Researcher: This site on a DUF4214 domain-containing protein from an unclassified Caulobacter is largely helical and mixes acidic, basic and hydrophobic side chains. How can a nanobody satisfy those charges while covering the nonpolar surface?

Target: MTAGDRFIQSAPLKARFRDAHERRAYQRALEVARRIVDDPSLLEKGRAFLDRFVKDDPRQRRGYALWIETLRLEPEQVVRLLIADDEQGAFLRETAPVFTTISPDMARQLTSRSA

Starting nanobody: EVQLQASGGGLVQAGGSLRLSCAASGRTSSSKDVAWFRQAPGKEREFVTAIGTLGLSTSYTDSVKGRFTISRDNAKNTVYLEMNSLKPEDTAVYYCATTKTVGSRISRSEEDYDYWGQGTQVTVSS

Folding the sequences together gives this model.
Amino acid sequence: MTAGDRFIQSAPLKARFRDAHERRAYQRALEVARRIVDDPSLLEKGRAFLDRFVKDDPRQRRGYALWIETLRLEPEQVVRLLIADDEQGAFLRETAPVFTTISPDMARQLTSRSA
Amino acid sequence: EVQLQASGGGLVQAGGSLRLSCAASGRTSSSKDVAWFRQAPGKEREFVTAIGTLGLSTSYTDSVKGRFTISRDNAKNTVYLEMNSLKPEDTAVYYCATTKTVGSRISRSEEDYDYWGQGTQVTVSS
């Protein structure tokens, strides 16, 4: 059992979804969170993306404000916010940089297991 | 483009408390980090604390950790500094400031802050 598996088992998870699309997005976010706990260096990809696209442009800063601050936190705090069952967590999931790639096979497995 | 108004200073006995406010007007401060700096007589201005644009991340200089709390209310465009367990060493003019650029960390360097409020005097008596 990895640290990521432990984190997911102990975390308060979102249980209610408006539709299957929202549920699938949440399941992908859970897998991203698990991988980040197992390998916090994945957050560096998100930081690099933000540093490239959040320059002195006020519109880019406003659009990514939540992720800029979230990535200042410790990795477990980052993933806790990403998977939270609240409006902030939903926004983070909707706007997340790509931290890791989930294969098509894994994406199908996540959907089947979490129905 | 941002105008800042710092207030809430005063005279207080050691061990007392004060709450400073930094109200912003003009362009919204929701996209900017806000910091408090202070300058005691005869000393360089020094970093005290800062808060990220959404209030999610904070930074404190070591001498104020556990005694000072920074917070923000973006609906009111105001940042607060609650100062508890005040010491004579906290006596200074306190300035609030905002950054022009926001990045992967909160800056503690005054050179990264380009809009400054006028100061508010805090005096802590023995």
């Amino acid at each position: 059992m990895t640290a990521g598996d432990r984190f997911i088992q102990s975390a308060p998870l979102k249980a209610r979804f408006r539709d299957a699309h929202e549920r699938r997005a949440y399941q992908r976010a859970l897998e991203v969170a698990r991988r980040i706990v197992d390998d916090p260096s994945l957050l560096e990809k998100g930081r690099a993306f933000l540093d490239r696209f959040v320059k002195d442009d006020p519109r880019q800063r406003r659009g990514y404000a939540l992720w800029i601050e979230t990535l200042r936190l410790e990795p477990e705090q980052v993933v806790r916010l990403l998977i939270a069952d609240d409006e902030q967590g939903a926004f983070l999931r909707e706007t997340a940089p790509v931290f890791t790639t989930i294969s098509p096979d894994m994406a199908r497995q996540l959907t089947s297991r979490s129905a | 483009e941002v105008q800042l108004q710092a207030s809430g200073g005063g005279l207080v006995q050691a061990g007392g408390s004060l709450r400073l406010s930094c109200a912003a007007s003009g362009r919204t401060s929701s996209s900017k980090d806000v910091a408090w700096f202070r300058q005691a007589p005869g000393k360089e201005r020094e970093f005290v604390t800062a808060i990220g644009t959404l209030g999610l991340s904070t930074s404190y200089t070591d001498s104020v950790k556990g005694r000072f709390t920074i917070s923000r209310d973006n609906a009111k465009n105001t940042v607060y500094l609650e100062m508890n367990s005040l010491k004579p060493e906290d006596t200074a003019v306190y300035y609030c400031a905002t950054t022009k650029t926001v990045g992967s960390r909160i800056s503690r360097s005054e050179e990264d802050y380009d809009y400054w409020g006028q100061g508010t005097q805090v005096t802590v008596s023995s």

Modeller: All structures and outcomes here come from computation, and no affinity is measured. Numbering is sequential along each chain, with no antibody scheme. At the start, the binder's CDR2 backbone, from Thr53 to Ser57, hydrogen-bonds to target Glu69, while binder Asp33 forms a salt bridge with target Arg72.

Researcher: What does G52A do? Binder Gly52, in CDR2, only grazes target Glu69 and Arg72.

Modeller: It is predicted to be strongly deleterious, leaving no reliable pose. The loop may need glycine's backbone freedom, or lack room for a methyl group.

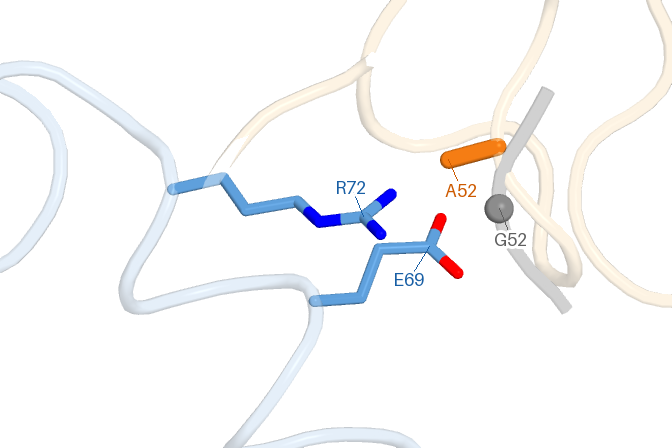
G52A beside target Glu69 and Arg72, with the old side chain gray, the new one orange and target residues blue. The close-ups each come from a single predicted structure, whose polar contacts are dashed; the discussion ignores those that don't recur across predictions.

Researcher: And T53I? Thr53 bonds to target Glu69 through both backbone and side chain.

Modeller: It is predicted to be neutral and is not kept. Isoleucine retains the backbone bond, so the hydroxyl seems dispensable.

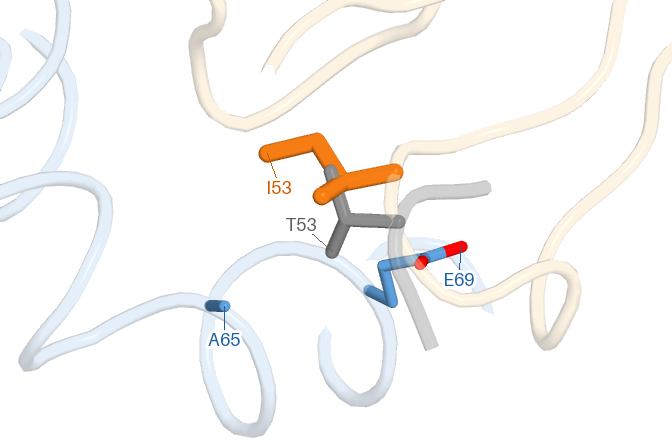
T53I with target Ala65 and Glu69.

Researcher: T53E/S104N changes that threonine and a CDR3 serine that brushes target Asp51 and Arg72.

Modeller: Predicted affinity rises, making this the best design so far. Glu53 keeps the backbone bond, Asn104 rests against target Arg47, and binder Val102 gains target Ile68. The added packing may help, but neither replacement can be credited alone.

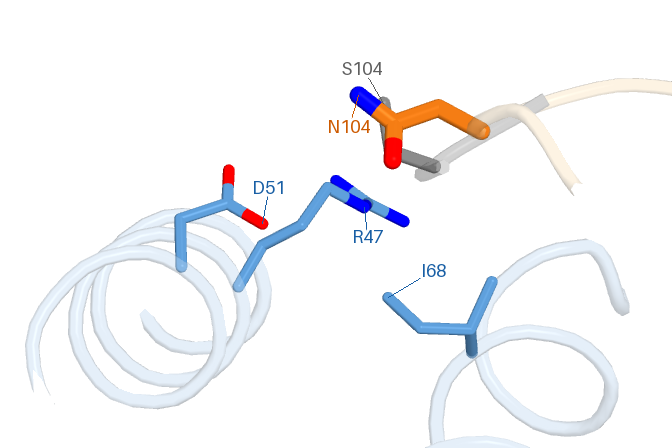
S104N with target Arg47, Asp51 and Ile68.

Researcher: What about G52S/I106A? Both old residues lightly touch target Arg72, and Gly52 also Glu69.

Modeller: It ranks far worse, with no dependable pose. Losing Gly52 could be enough, so the effect of Ala106 is unknown.

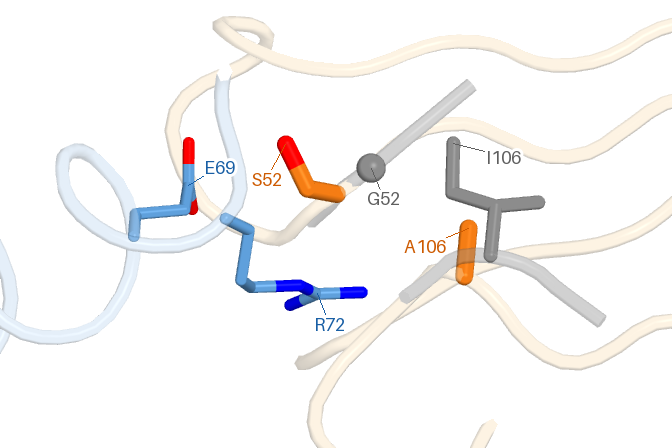
G52S/I106A with target Glu69 and Arg72.

Researcher: In S31V/K32G/G103S/N104S, the CDR1 pair has no steady contact, Gly103 bonds to target Arg72 through its backbone, and Asn104 lies against Arg47.

Modeller: This variant is predicted to bind more weakly. Ser103 keeps the bond and the CDR1 pair stays unengaged, but Ser104 only skims the target, and binder Gly55 loses its bond to Glu69. Either loss might contribute.

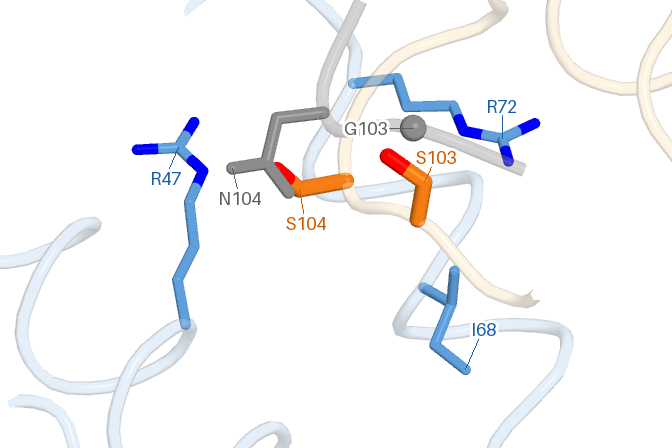
N104S and G103S with target Arg47, Ile68 and Arg72.

Researcher: How does G52A/E53L/L56F/R105K fare? Gly52, Glu53 and Leu56 adjoin target Glu69, the latter two through backbone bonds, and Arg105 grazes Arg72.

Modeller: Predicted affinity falls sharply, and no trustworthy pose emerges. G52A does that alone, so the others cannot be judged.

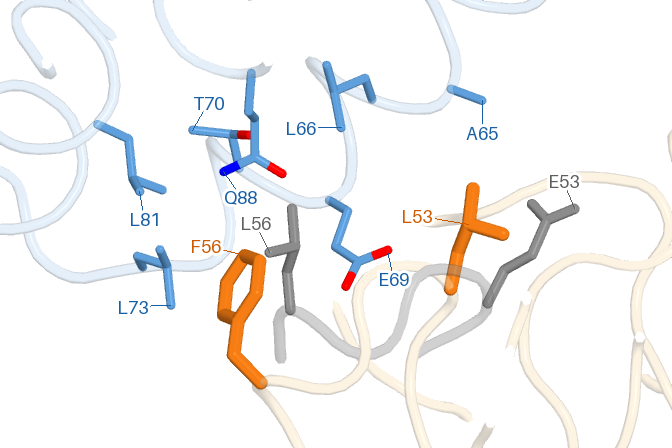
L56F and E53L with target Ala65, Leu66, Glu69, Thr70, Leu73, Leu81 and Gln88.

Researcher: Take L54Y. Leu54 sits on target Ala65 and Leu66, its backbone bonded to Glu69.

Modeller: It is predicted to be beneficial and is carried forward. Tyrosine keeps those contacts and also lies against Glu69, while binder Val102 gains Ala65 and a backbone bond to Arg61. The broader ring probably covers the helix better, outweighing the lost Gly55 bond to Glu69 and Asn104 contact with Arg47.

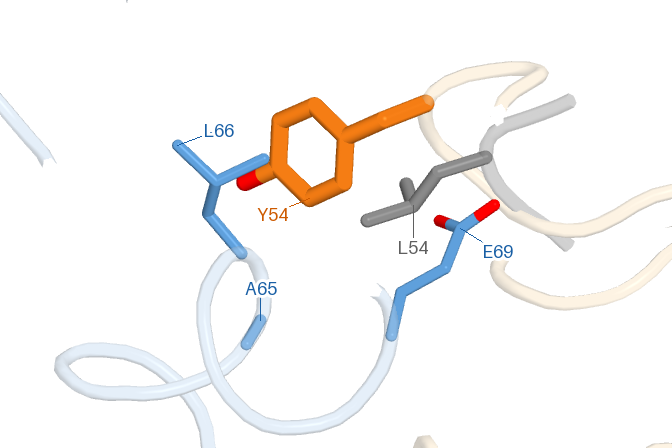
L54Y with target Ala65, Leu66 and Glu69.

Researcher: And G52A/Y54H/L56Y/N104H? Gly52 and Tyr54 sit as described, Leu56 now covers target Glu69, Thr70 and Leu81, and Asn104 bonds to Asp51.

Modeller: It ranks much worse and has no credible pose. Ala52 is again the likely cause, masking the rest.

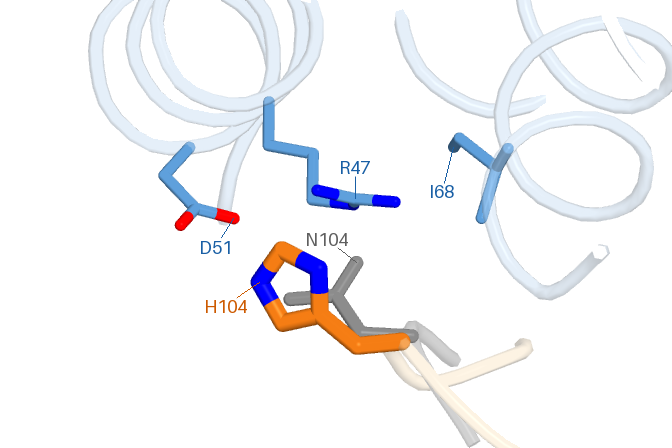
N104H, laid onto the earlier design's pose, with target Arg47, Asp51 and Ile68.

Researcher: G55L/L56M replaces that leucine and a glycine that scarcely touches target Glu69.

Modeller: The variant is predicted to bind far more weakly. Leu55 spreads over target Leu66, Glu69, Thr70 and Leu73, but Met56 hardly makes contact and binder Ser57 loses its bonds to Glu69 and Arg72. Binder Asp33 and Glu53 end up near the like-charged Glu69. The new packing apparently costs the polar network.

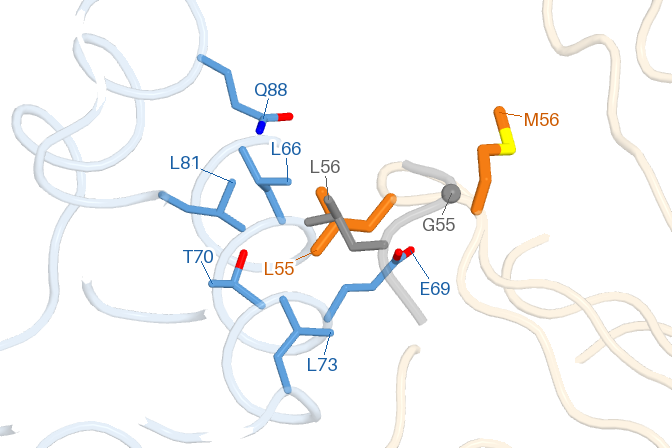
G55L/L56M with target Leu66, Glu69, Thr70, Leu73, Leu81 and Gln88.

Researcher: What of L56R/V102Y? Besides changing Leu56, it replaces a valine that lies on target Ala65 and Ile68 and bonds to Arg61 through its backbone.

Modeller: Predicted affinity falls steeply. Arg56 packs widely and bonds to target Gln88, while Tyr102 meets Tyr64 and Ala65 but loses Arg61 and Ile68. Those losses, or a charge among the target's leucines, could be responsible.

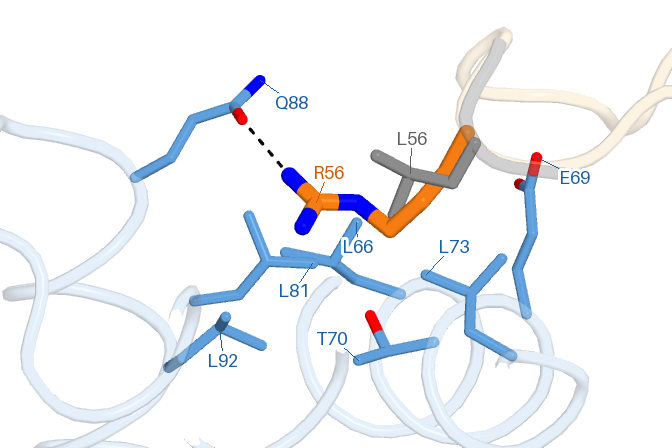
L56R with target Leu66, Glu69, Thr70, Leu73, Leu81, Gln88 and Leu92.

Researcher: And S30T, at a CDR1 serine with no steady contact?

Modeller: It ranks about the same and is set aside. Thr30 also stays clear of the target, and new packing between binder Ser57 and target Glu69 makes no evident difference.

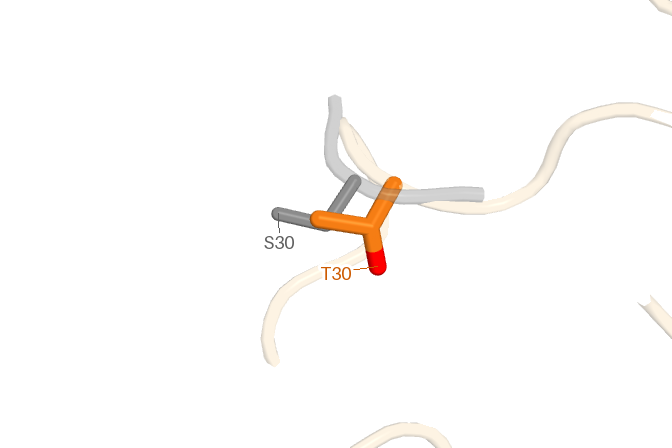
S30T, with no target residue close enough to draw.

Researcher: Consider S30T/K32L/K100R/G103S. Of the old residues, only Gly103 has a steady contact, its backbone bond to target Arg72.

Modeller: This is predicted to bind more tightly and becomes the best design so far. Leu32 settles against target Arg62, Thr30 brushes it, and binder Val102 packs against Arg61 and Arg62. Ser103 keeps the bond, and Arg100 stays unengaged. Trading lysine for leucine beside an arginine plausibly helps, though no variant isolates it.

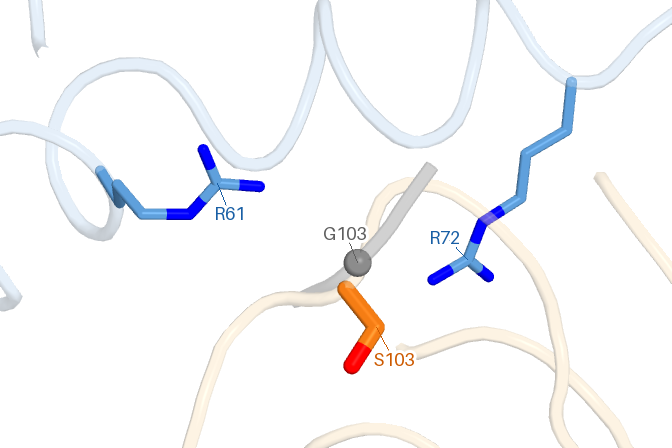
G103S with target Arg61 and Arg72.

Researcher: What happens with D33E/Y54N? Asp33 pairs with target Arg72, and Tyr54 covers Ala65, Leu66 and Glu69.

Modeller: It is predicted to be highly deleterious. Glu33 keeps the salt bridge and Asn54 bonds to Glu69, but packs only against Leu66. The pose moves, breaking a salt bridge that binder Glu53 makes with target Arg62 in the best design so far, and Val102 loses its Arg61 bond and Arg62 contact. The smaller residue or the longer acid could cause that shift.

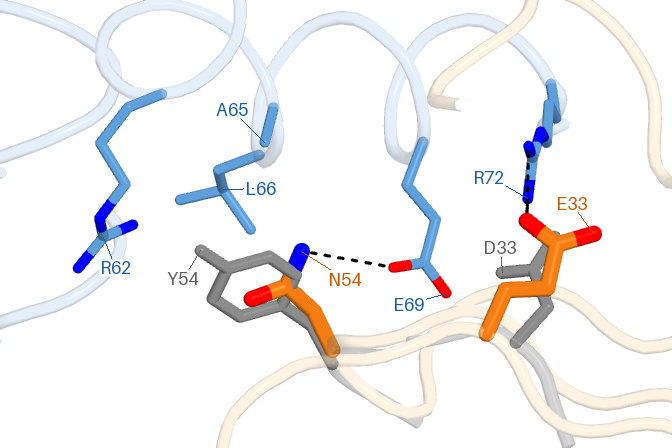
Y54N and D33E with target Arg62, Ala65, Leu66, Glu69 and Arg72.

Researcher: Y54F/G55L changes the same tyrosine and the glycine beside target Glu69.

Modeller: It ranks far worse, without a convincing pose. Both variants carrying Leu55 fare badly, which suggests the loop needs glycine there and leaves the tyrosine hydroxyl's role open.

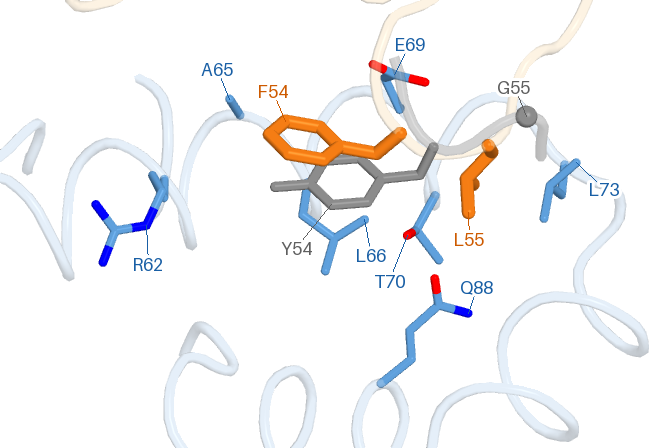
Y54F/G55L with target Arg62, Ala65, Leu66, Glu69, Thr70, Leu73 and Gln88.

Researcher: And L32G/E53D/Y54L/N104S? Leu32 and Glu53 engage target Arg62, Tyr54 covers the helix, and Asn104 now bonds to Arg61.

Modeller: Predicted affinity drops greatly. Gly32 and the shorter Asp53 both lose Arg62, although Leu54 keeps the tyrosine's contacts. Ser104 turns to target Arg47 and Asp51, and binder Arg105 pairs with Glu44 but nears Arg47. Binder Arg100 bonds to Arg61, while Val102 loses that bond along with Arg62 and Ala65. Releasing Arg62 is a plausible cause.

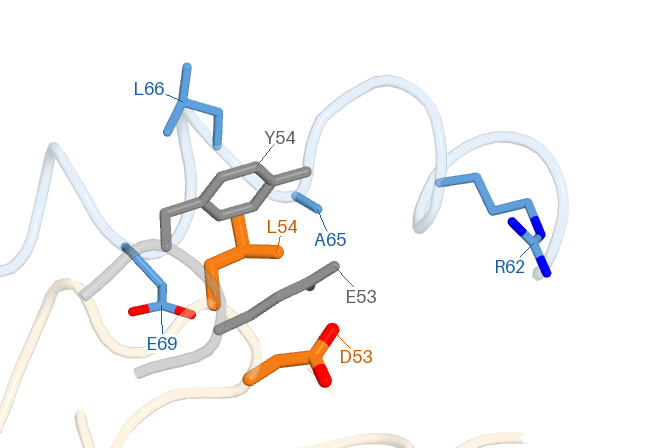
Y54L and E53D with target Arg62, Ala65, Leu66 and Glu69.

Researcher: In D33G/N104R/R105Q/I106L, Asp33 pairs with target Arg72, Asn104 bonds to Arg61, and the other two skim Arg72.

Modeller: Much weaker binding is predicted. Gly33 and Arg104 make no steady contact, Gln105 makes little, and Leu106 rests on Glu69 and Arg72. The pose shifts, and binder Glu53 and Ser57 lose their bonds to Arg62 and Arg72 respectively. Removing Asp33 may unmoor the interface, though it is never changed alone.

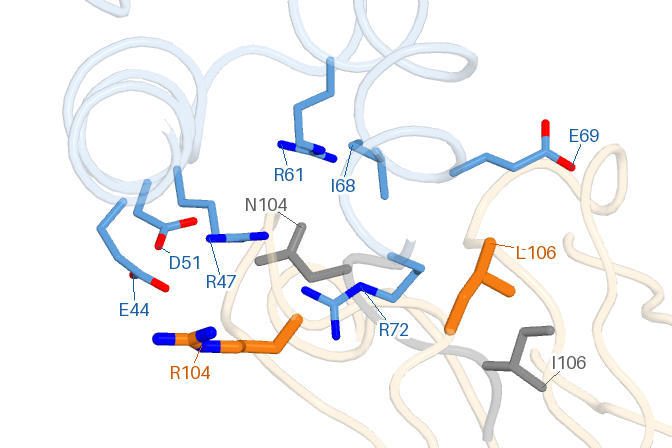
N104R and I106L with target Glu44, Arg47, Asp51, Arg61, Ile68, Glu69 and Arg72.

Researcher: How about L56D/R105N? Leu56 bonds to target Glu69 and lies against it and Leu81, while Arg105 grazes Arg72.

Modeller: It ranks far worse, and no reliable pose remains. Aspartate would probably repel Glu69 and suit Leu81 poorly, but Asn105 may contribute too.

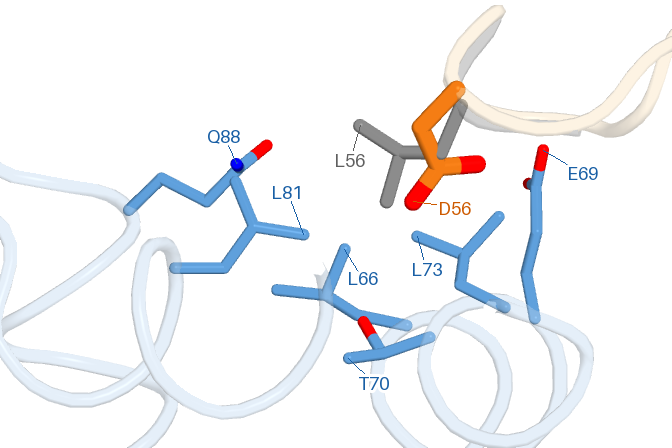
L56D, laid onto the earlier design's pose, with target Leu66, Glu69, Thr70, Leu73, Leu81 and Gln88.

Researcher: Which design is best overall?

Modeller: The one carrying S30T/K32L/T53E/L54Y/K100R/G103S/S104N. It ranks far better than the start, with a confidently predicted interface.

Final nanobody: EVQLQASGGGLVQAGGSLRLSCAASGRTSTSLDVAWFRQAPGKEREFVTAIGEYGLSTSYTDSVKGRFTISRDNAKNTVYLEMNSLKPEDTAVYYCATTRTVSNRISRSEEDYDYWGQGTQVTVSS

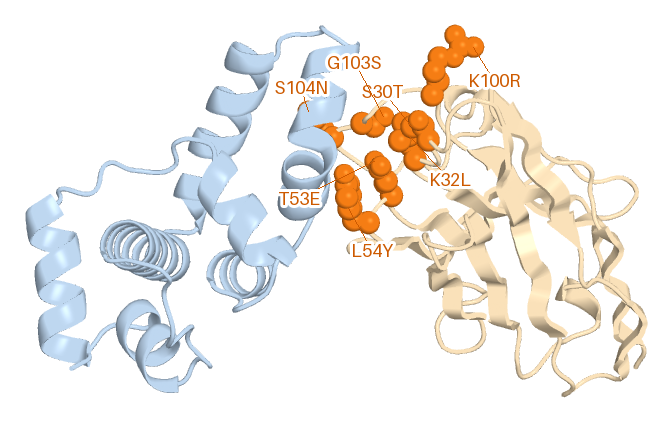
The final complex, target pale blue and binder pale orange, with side chains that differ from the start as orange spheres.

Researcher: So what does this target want from a binder?

Modeller: The predictions favor a CDR2 backbone that hydrogen-bonds to target Glu69, with Ser57 linking Glu69 and Arg72. They favor glycine at binder position 52 and probably 55, tyrosine at 54 over target Ala65 and Leu66, and leucine at 56 against Leu81. The target's arginines are met by both charge and packing: Arg72 by binder Asp33 and the Ser103 backbone, Arg62 by Glu53 and Leu32, and Arg61 by Asn104 and a compact Val102 that also covers Ala65 and Ile68.

The clearest thing to avoid is a side chain at binder position 52. Bulk at 55 or 102, charge at 56, and loss of the contacts with target Arg62 or Arg72 also look unfavorable, though that evidence comes from combined replacements.